Researcher: The target is a DUF3168 domain-containing protein from Alcaligenaceae.

Target sequence: MLLIDVRNWVVAALPADYLAMFSWVESSRPEDATSRYCIVQQTGGAGPVVETRYPRFRVVLLGKRNERSDAQKIMEDIDALLQTAMGDAVPCGAASIRAITEPVGPGFTTENRAWAQVDFEIII

Starting binder: SEERREELREMLMEMYEEYKRNGYTPEEYMRQVMQFIRDFFSTDEEREEAMRMFMEMMAELAREEQNQ

Co-folded model of the target and the binder:
Amino acid sequence: MLLIDVRNWVVAALPADYLAMFSWVESSRPEDATSRYCIVQQTGGAGPVVETRYPRFRVVLLGKRNERSDAQKIMEDIDALLQTAMGDAVPCGAASIRAITEPVGPGFTTENRAWAQVDFEIII
Amino acid sequence: SEERREELREMLMEMYEEYKRNGYTPEEYMRQVMQFIRDFFSTDEEREEAMRMFMEMMAELAREEQNQ
């Protein structure tokens, strides 16, 4: 499934600090307070767009809860992801991947997690 | 289709195993999957089908845990 292949590509491009997710709902788990996340979402819905040759994905990086200083790392790591998209590595089953936005961020959630996001388009 | 249904089931199982490895409780996993279903599908019909599959899968996992 292409979403999983994109997740694997993203995880390979990031430091090992991130837990991969496909959605995000803040929880009360103690582990969530000190964990960082990469959220991989397919944009444009799952309907007919899922079967096009140009599917789109959003990657959101989240820093630790109540640690606004994580913003520097988050912005550095999303830039590294962008640089990986400029190279030769592509998700399994894809002919190419490219960023279609500049990175957006840093922002902060209500739990004071730093976040950044970038959107990609894949040719399959 | 049956092929699309099986692909979704495989993805939900991979999510379950990854979240369980990361220490998520079943309740926390359910919240994340419910949000995923809302985000991933664009029609209520697709969301309802995905929810039925997910709930069936969770019931199956619960029965297996009781039998251990």

Modeller: All structures and binding effects discussed here are computed predictions, not experimental findings.

Researcher: What does M11I+Y24D+F40V do to the binder?

Modeller: These positions, in helix 1, a loop and helix 2, have no assignable contacts, because the starting design cannot be placed reliably on the target. The variant ranks worse. Its placement is also uncertain, so contacts offer no explanation.

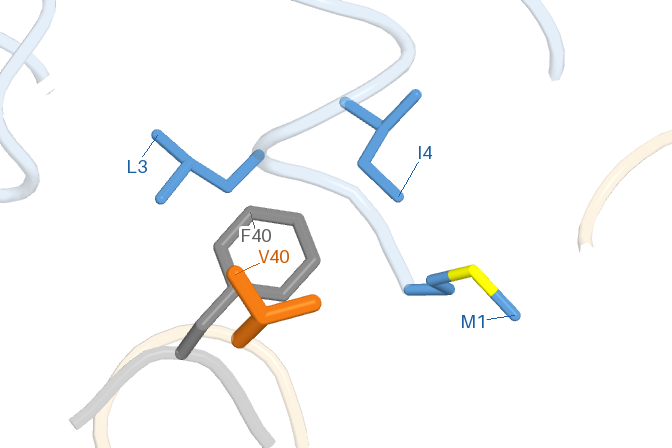
F40V near target M1, L3 and I4, with the old binder overlaid on the new pose, the old side chain gray, the new one orange and target residues blue. Here and below, any dashes link polar atoms that lie close in one sampled model; a bond that most other predictions lack is treated as absent in the text.

Researcher: And Y19L, in helix 1?

Modeller: Binder Y19 likewise has no dependable contacts. The ranking is about level. The leucine rests against target M21, but the starting design remains the reference.

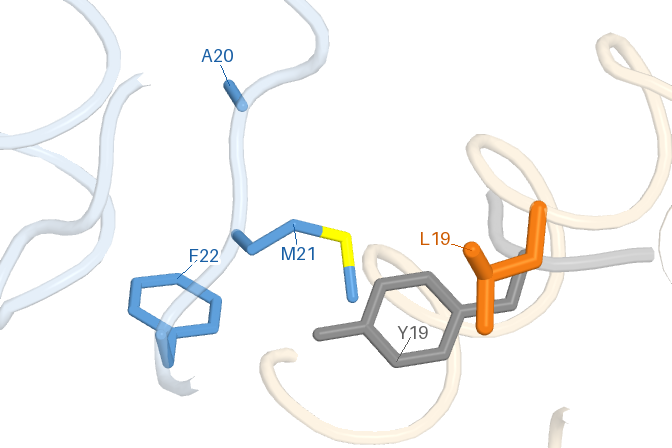
Y19L with target A20, M21 and F22.

Researcher: What about E14P, in the same helix?

Modeller: Binder E14 has no known partner either. This ranks worse, still without a settled pose. Proline lacks a backbone amide hydrogen and may disrupt the helix.

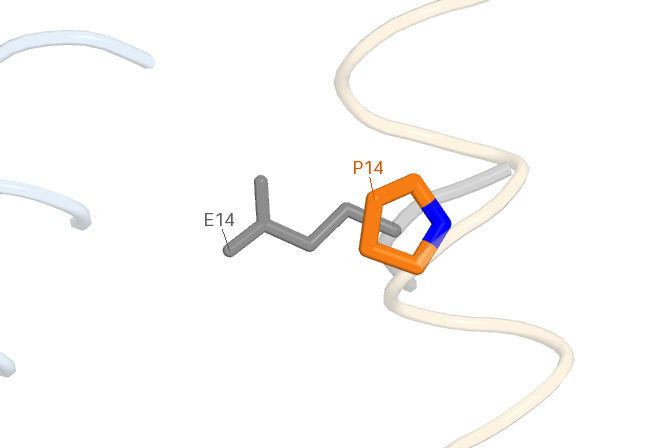
E14P, with the old binder overlaid on the new pose and no target residue nearby.

Researcher: How does M11I+Y29F+R31D fare?

Modeller: It alters helices 1 and 2, again at positions without established contacts. It ranks better and becomes the reference. Binder I11 nestles against target L3, I4 and F22, while F29 finds no lasting partner and D31 grazes target V25. Isoleucine suits that hydrophobic patch, but it also appeared in the earlier, worse combination, so the credit stays shared.

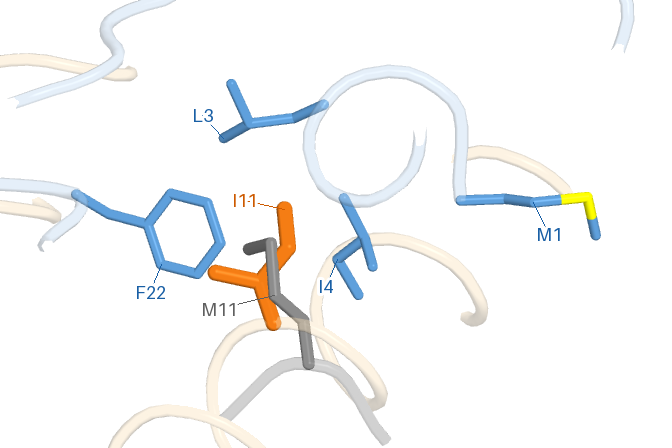
M11I with target M1, L3, I4 and F22.

Researcher: From there, M15F+Y24M+D31N?

Modeller: Binder M15, in helix 1, brushes target F22 and S23, Y24 lies against target R29, and D31 grazes target V25. The variant ranks far worse and loses its defined pose. Removing the tyrosine ring or crowding position 15 could each contribute.

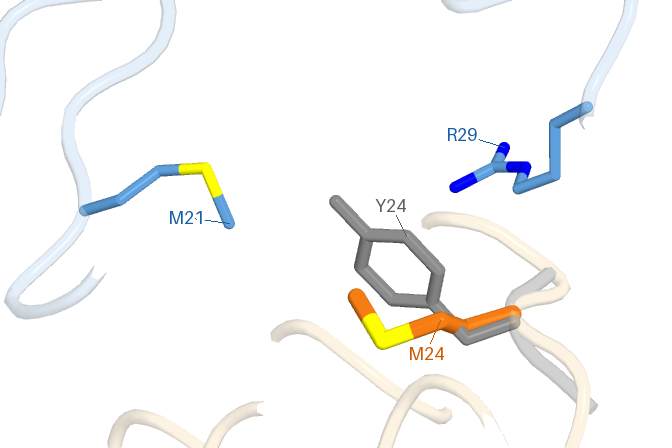
Y24M, overlaid on the earlier design's pose, with target M21 and R29.

Researcher: What happens with R4M+N22L, both in helix 1?

Modeller: Binder R4 sits against target P48, and N22 makes a backbone hydrogen bond to target R29. The pair ranks far better, giving a new reference. Both interactions persist, and binder L22 adds contact with target L19. Binder M15 also settles onto target F22, and Y19 onto target M21. Nonpolar side chains probably suit these proline and leucine surfaces, though neither substitution is tested alone.

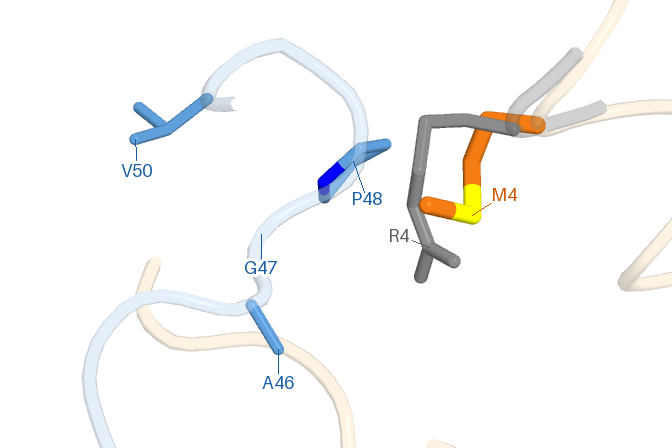
R4M with target A46, G47, P48 and V50.

Researcher: How about M15Q+E46Y?

Modeller: Binder M15 now leans on target F22, while E46, in helix 3, only skims target V49. The result ranks far worse, with no reliable placement. A polar amide may be a poor partner for the phenylalanine ring, but the new tyrosine could also be responsible.

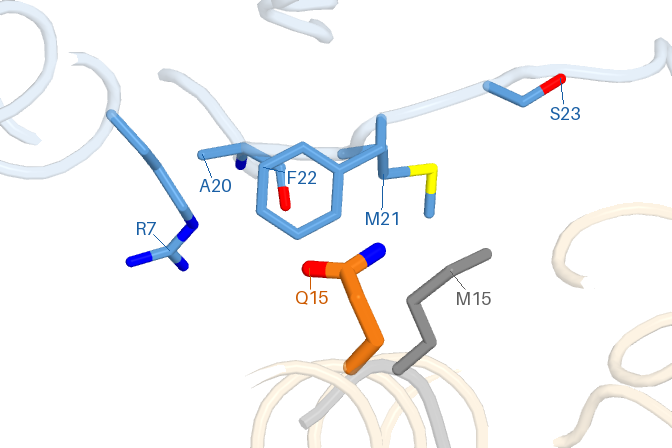
M15Q with target R7, A20, M21, F22 and S23.

Researcher: And S1V+M15L?

Modeller: Binder S1, at the chain's tip, has no persistent partner, and M15 meets target F22. This too ranks far worse, and the pose becomes uncertain. Leucine is hydrophobic, so position 15 may need methionine's flexible, unbranched shape. That fits the phenylalanine and glutamine variants, although each carries other substitutions.

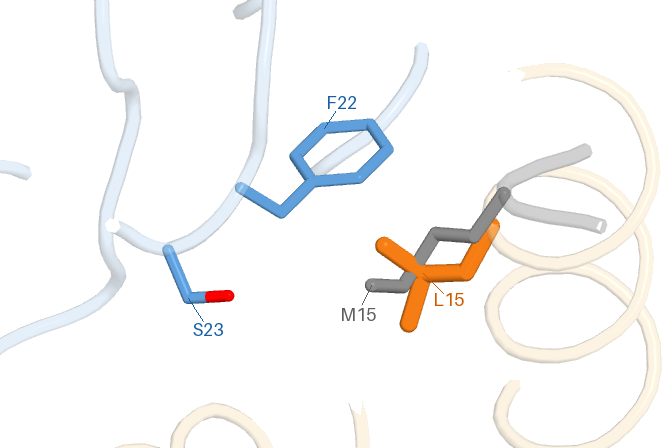
M15L with target F22 and S23.

Researcher: What comes of E7M+L22Q?

Modeller: In helix 1, binder E7 touches target M1, while L22 contacts target L19 and hydrogen-bonds through its backbone to target R29. The variant ranks far worse. No trustworthy pose remains. Glutamine may weaken the nonpolar contact with target L19, but its effect cannot be separated from removing the glutamate.

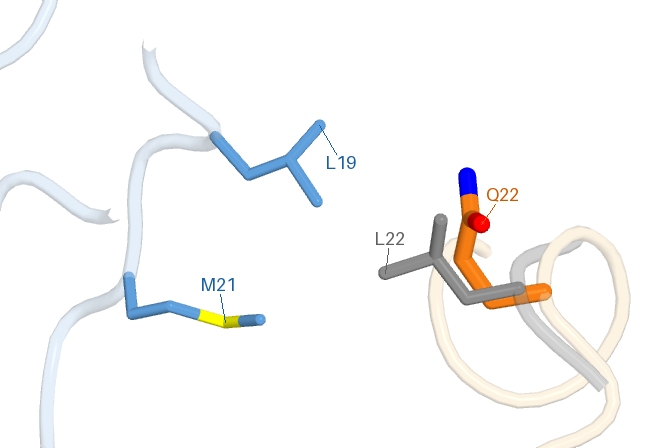
L22Q, overlaid on the earlier design's pose, with target L19 and M21.

Researcher: What about Q32M alone, in helix 2?

Modeller: Binder Q32 lies against target V25, hydrogen-bonds to that residue's backbone, and uses its own backbone to bond to target S23. The substitution ranks better and is carried forward. Methionine gives up the V25 hydrogen bond, keeps the other interactions and reaches target M21. Covering both nonpolar side chains plausibly outweighs the lost bond.

Elsewhere, binder E7 gains hydrogen bonds to the backbone of target L2 and L3, and L22 gains packing against target R29. Binder E14 leaves target I4, and E28 loses its packing and salt bridge with target R29.

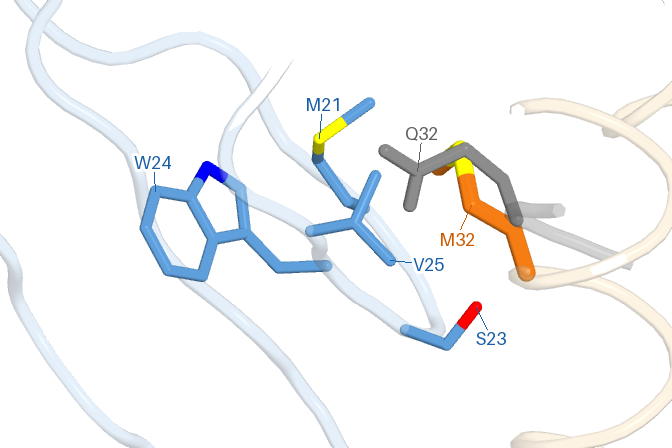
Q32M with target M21, S23, W24 and V25.

Researcher: Does E56A matter?

Modeller: Binder E56, in helix 3, makes no sustained contact. The ranking is essentially unchanged, and the reference stays. Alanine also stays clear of the target and suits a helix, which probably explains the tolerance.

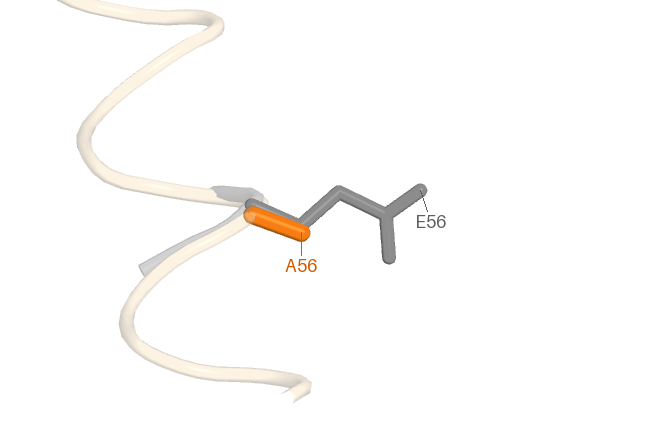
E56A, with no target residue close enough to draw.

Researcher: How does M4F+E7W+F41L compare?

Modeller: Binder M4 contacts target P48. E7 touches target M1 and bonds to the backbone of target L2 and L3, while loop residue F41 covers target G47 and P48. The combination ranks far worse and has no clear pose. Tryptophan cannot accept hydrogen bonds as glutamate does, and both partners of target P48 change shape, so several causes are plausible.

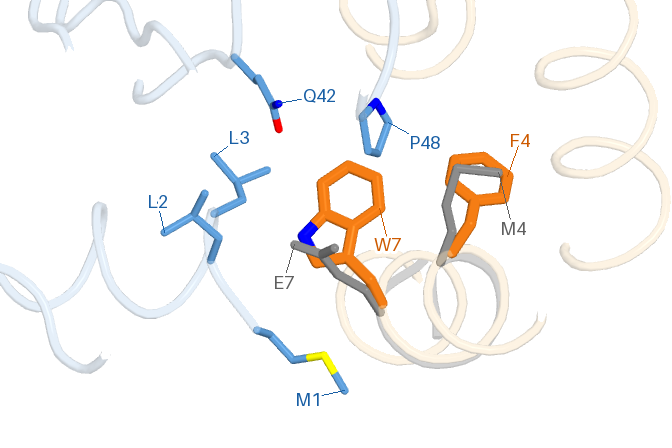
E7W and M4F, overlaid on the earlier design's pose, with target M1, L2, L3, Q42 and P48.

Researcher: And Y16H+S42G?

Modeller: Binder Y16, in helix 1, has no regular target partner, and loop residue S42 just reaches target G47. This ranks far worse. H16 remains off the interface, while G42 forms a backbone-to-backbone hydrogen bond with target G45.

Binder M4, E14 and Y24 gain interactions with target V49, I4 and D32, respectively. However, binder E7 loses its bond to target L3, L22 its packing on target R29, and Y24 its contact with target S27. A looser loop or altered binder core might shift the interface, but these mixed changes do not clearly explain the large drop.

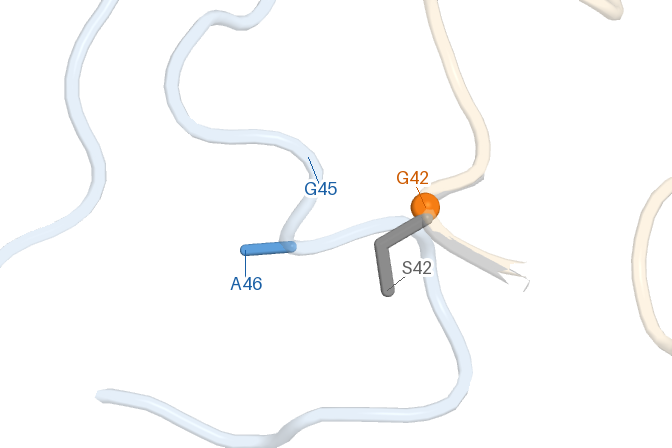
S42G with target G45 and A46.

Researcher: What does D31Q do?

Modeller: Binder D31 only grazes target V25. The variant ranks about equal and is not kept. Glutamine makes fuller contact with that valine, and binder Q35 gains a hydrogen bond to target S23, apparently to little advantage.

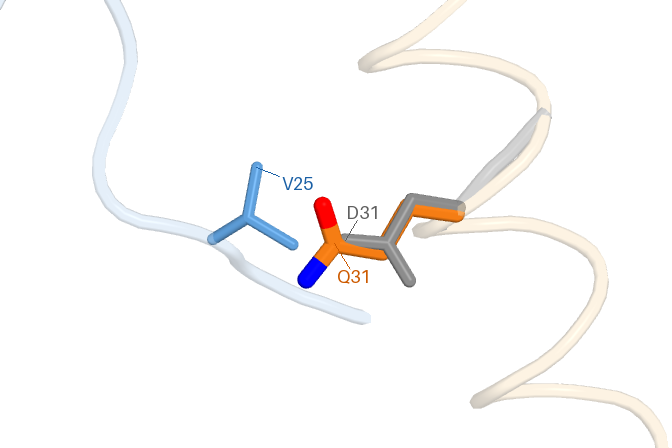
D31Q with target V25.

Researcher: How about Q35N+M57L?

Modeller: Binder Q35, in helix 2, rests on target S23 and hydrogen-bonds to the backbone of target W24. M57, in helix 3, has no stable target contact. There is little change in ranking, so the reference stands. The shorter N35 only skims target S23, W24 and V25, and L57 stays off the interface. The lost hydrogen bond therefore seems dispensable.

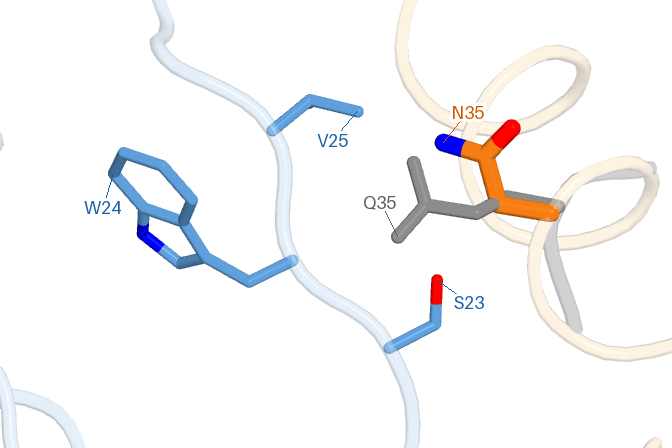
Q35N with target S23, W24 and V25.

Researcher: And M34E, in helix 2?

Modeller: Binder M34 has no consistent contact with the target. The substitution ranks worse. Glutamate makes none either, but binder M32 loses contact with target M21. The new charge may disturb the binder's own packing and shift that helix.

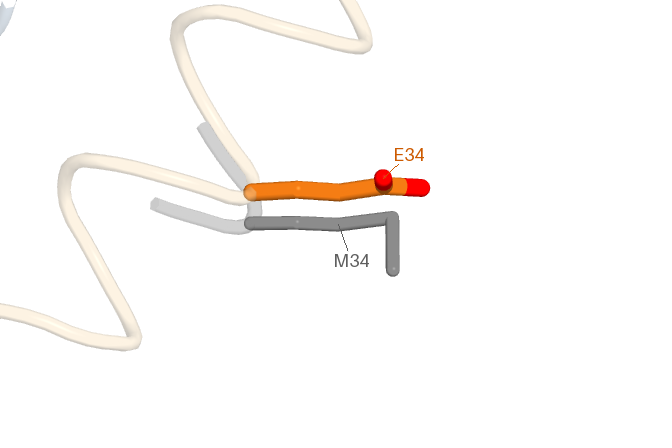
M34E, with no target residue close enough to draw.

Researcher: Which design is best overall?

Modeller: The one carrying R4M+M11I+N22L+Y29F+R31D+Q32M. It ranks far better than the start, and its interface is predicted with confidence.

Final binder: SEEMREELREILMEMYEEYKRLGYTPEEFMDMVMQFIRDFFSTDEEREEAMRMFMEMMAELAREEQNQ

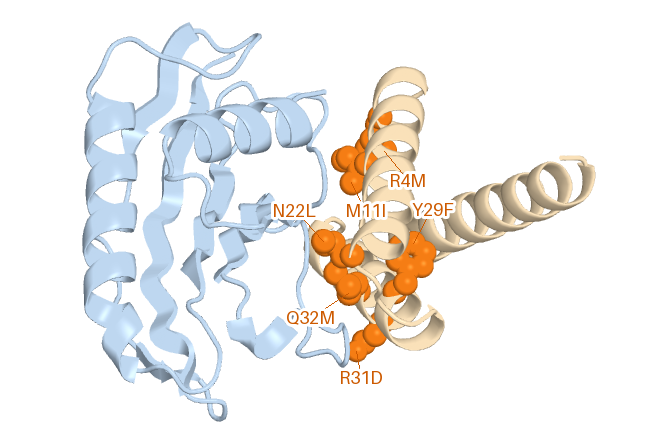
The final complex, with the target pale blue, the binder pale orange and side chains that differ from the start as orange spheres.

Researcher: What does this target want from a binder?

Modeller: The predictions favor hydrophobic side chains over several patches. Binder I11, M15, F36 and F40 together cover target L3, I4 and F22. Binder L22, Y24 and M32 cover target L19, M21, V25 and R29, while M4 and F41 meet target P48. Methionine at 32 is the only improvement isolated to one substitution, and methionine also looks preferable at 15.

Polar groups complete the modelled interface. Binder E7 bonds to the backbone of target L2 and L3, E14 forms a salt bridge with target R7, and E28 bonds to target S28. Positions 31, 35, 56 and 57 appear more forgiving.

The predictions argue against proline at binder position 14 and glutamate at 34. Less certainly, since these changes come in combinations, they discourage replacing binder E7, M15, L22 or Y24, and altering M4 with F41 or Y16 with S42.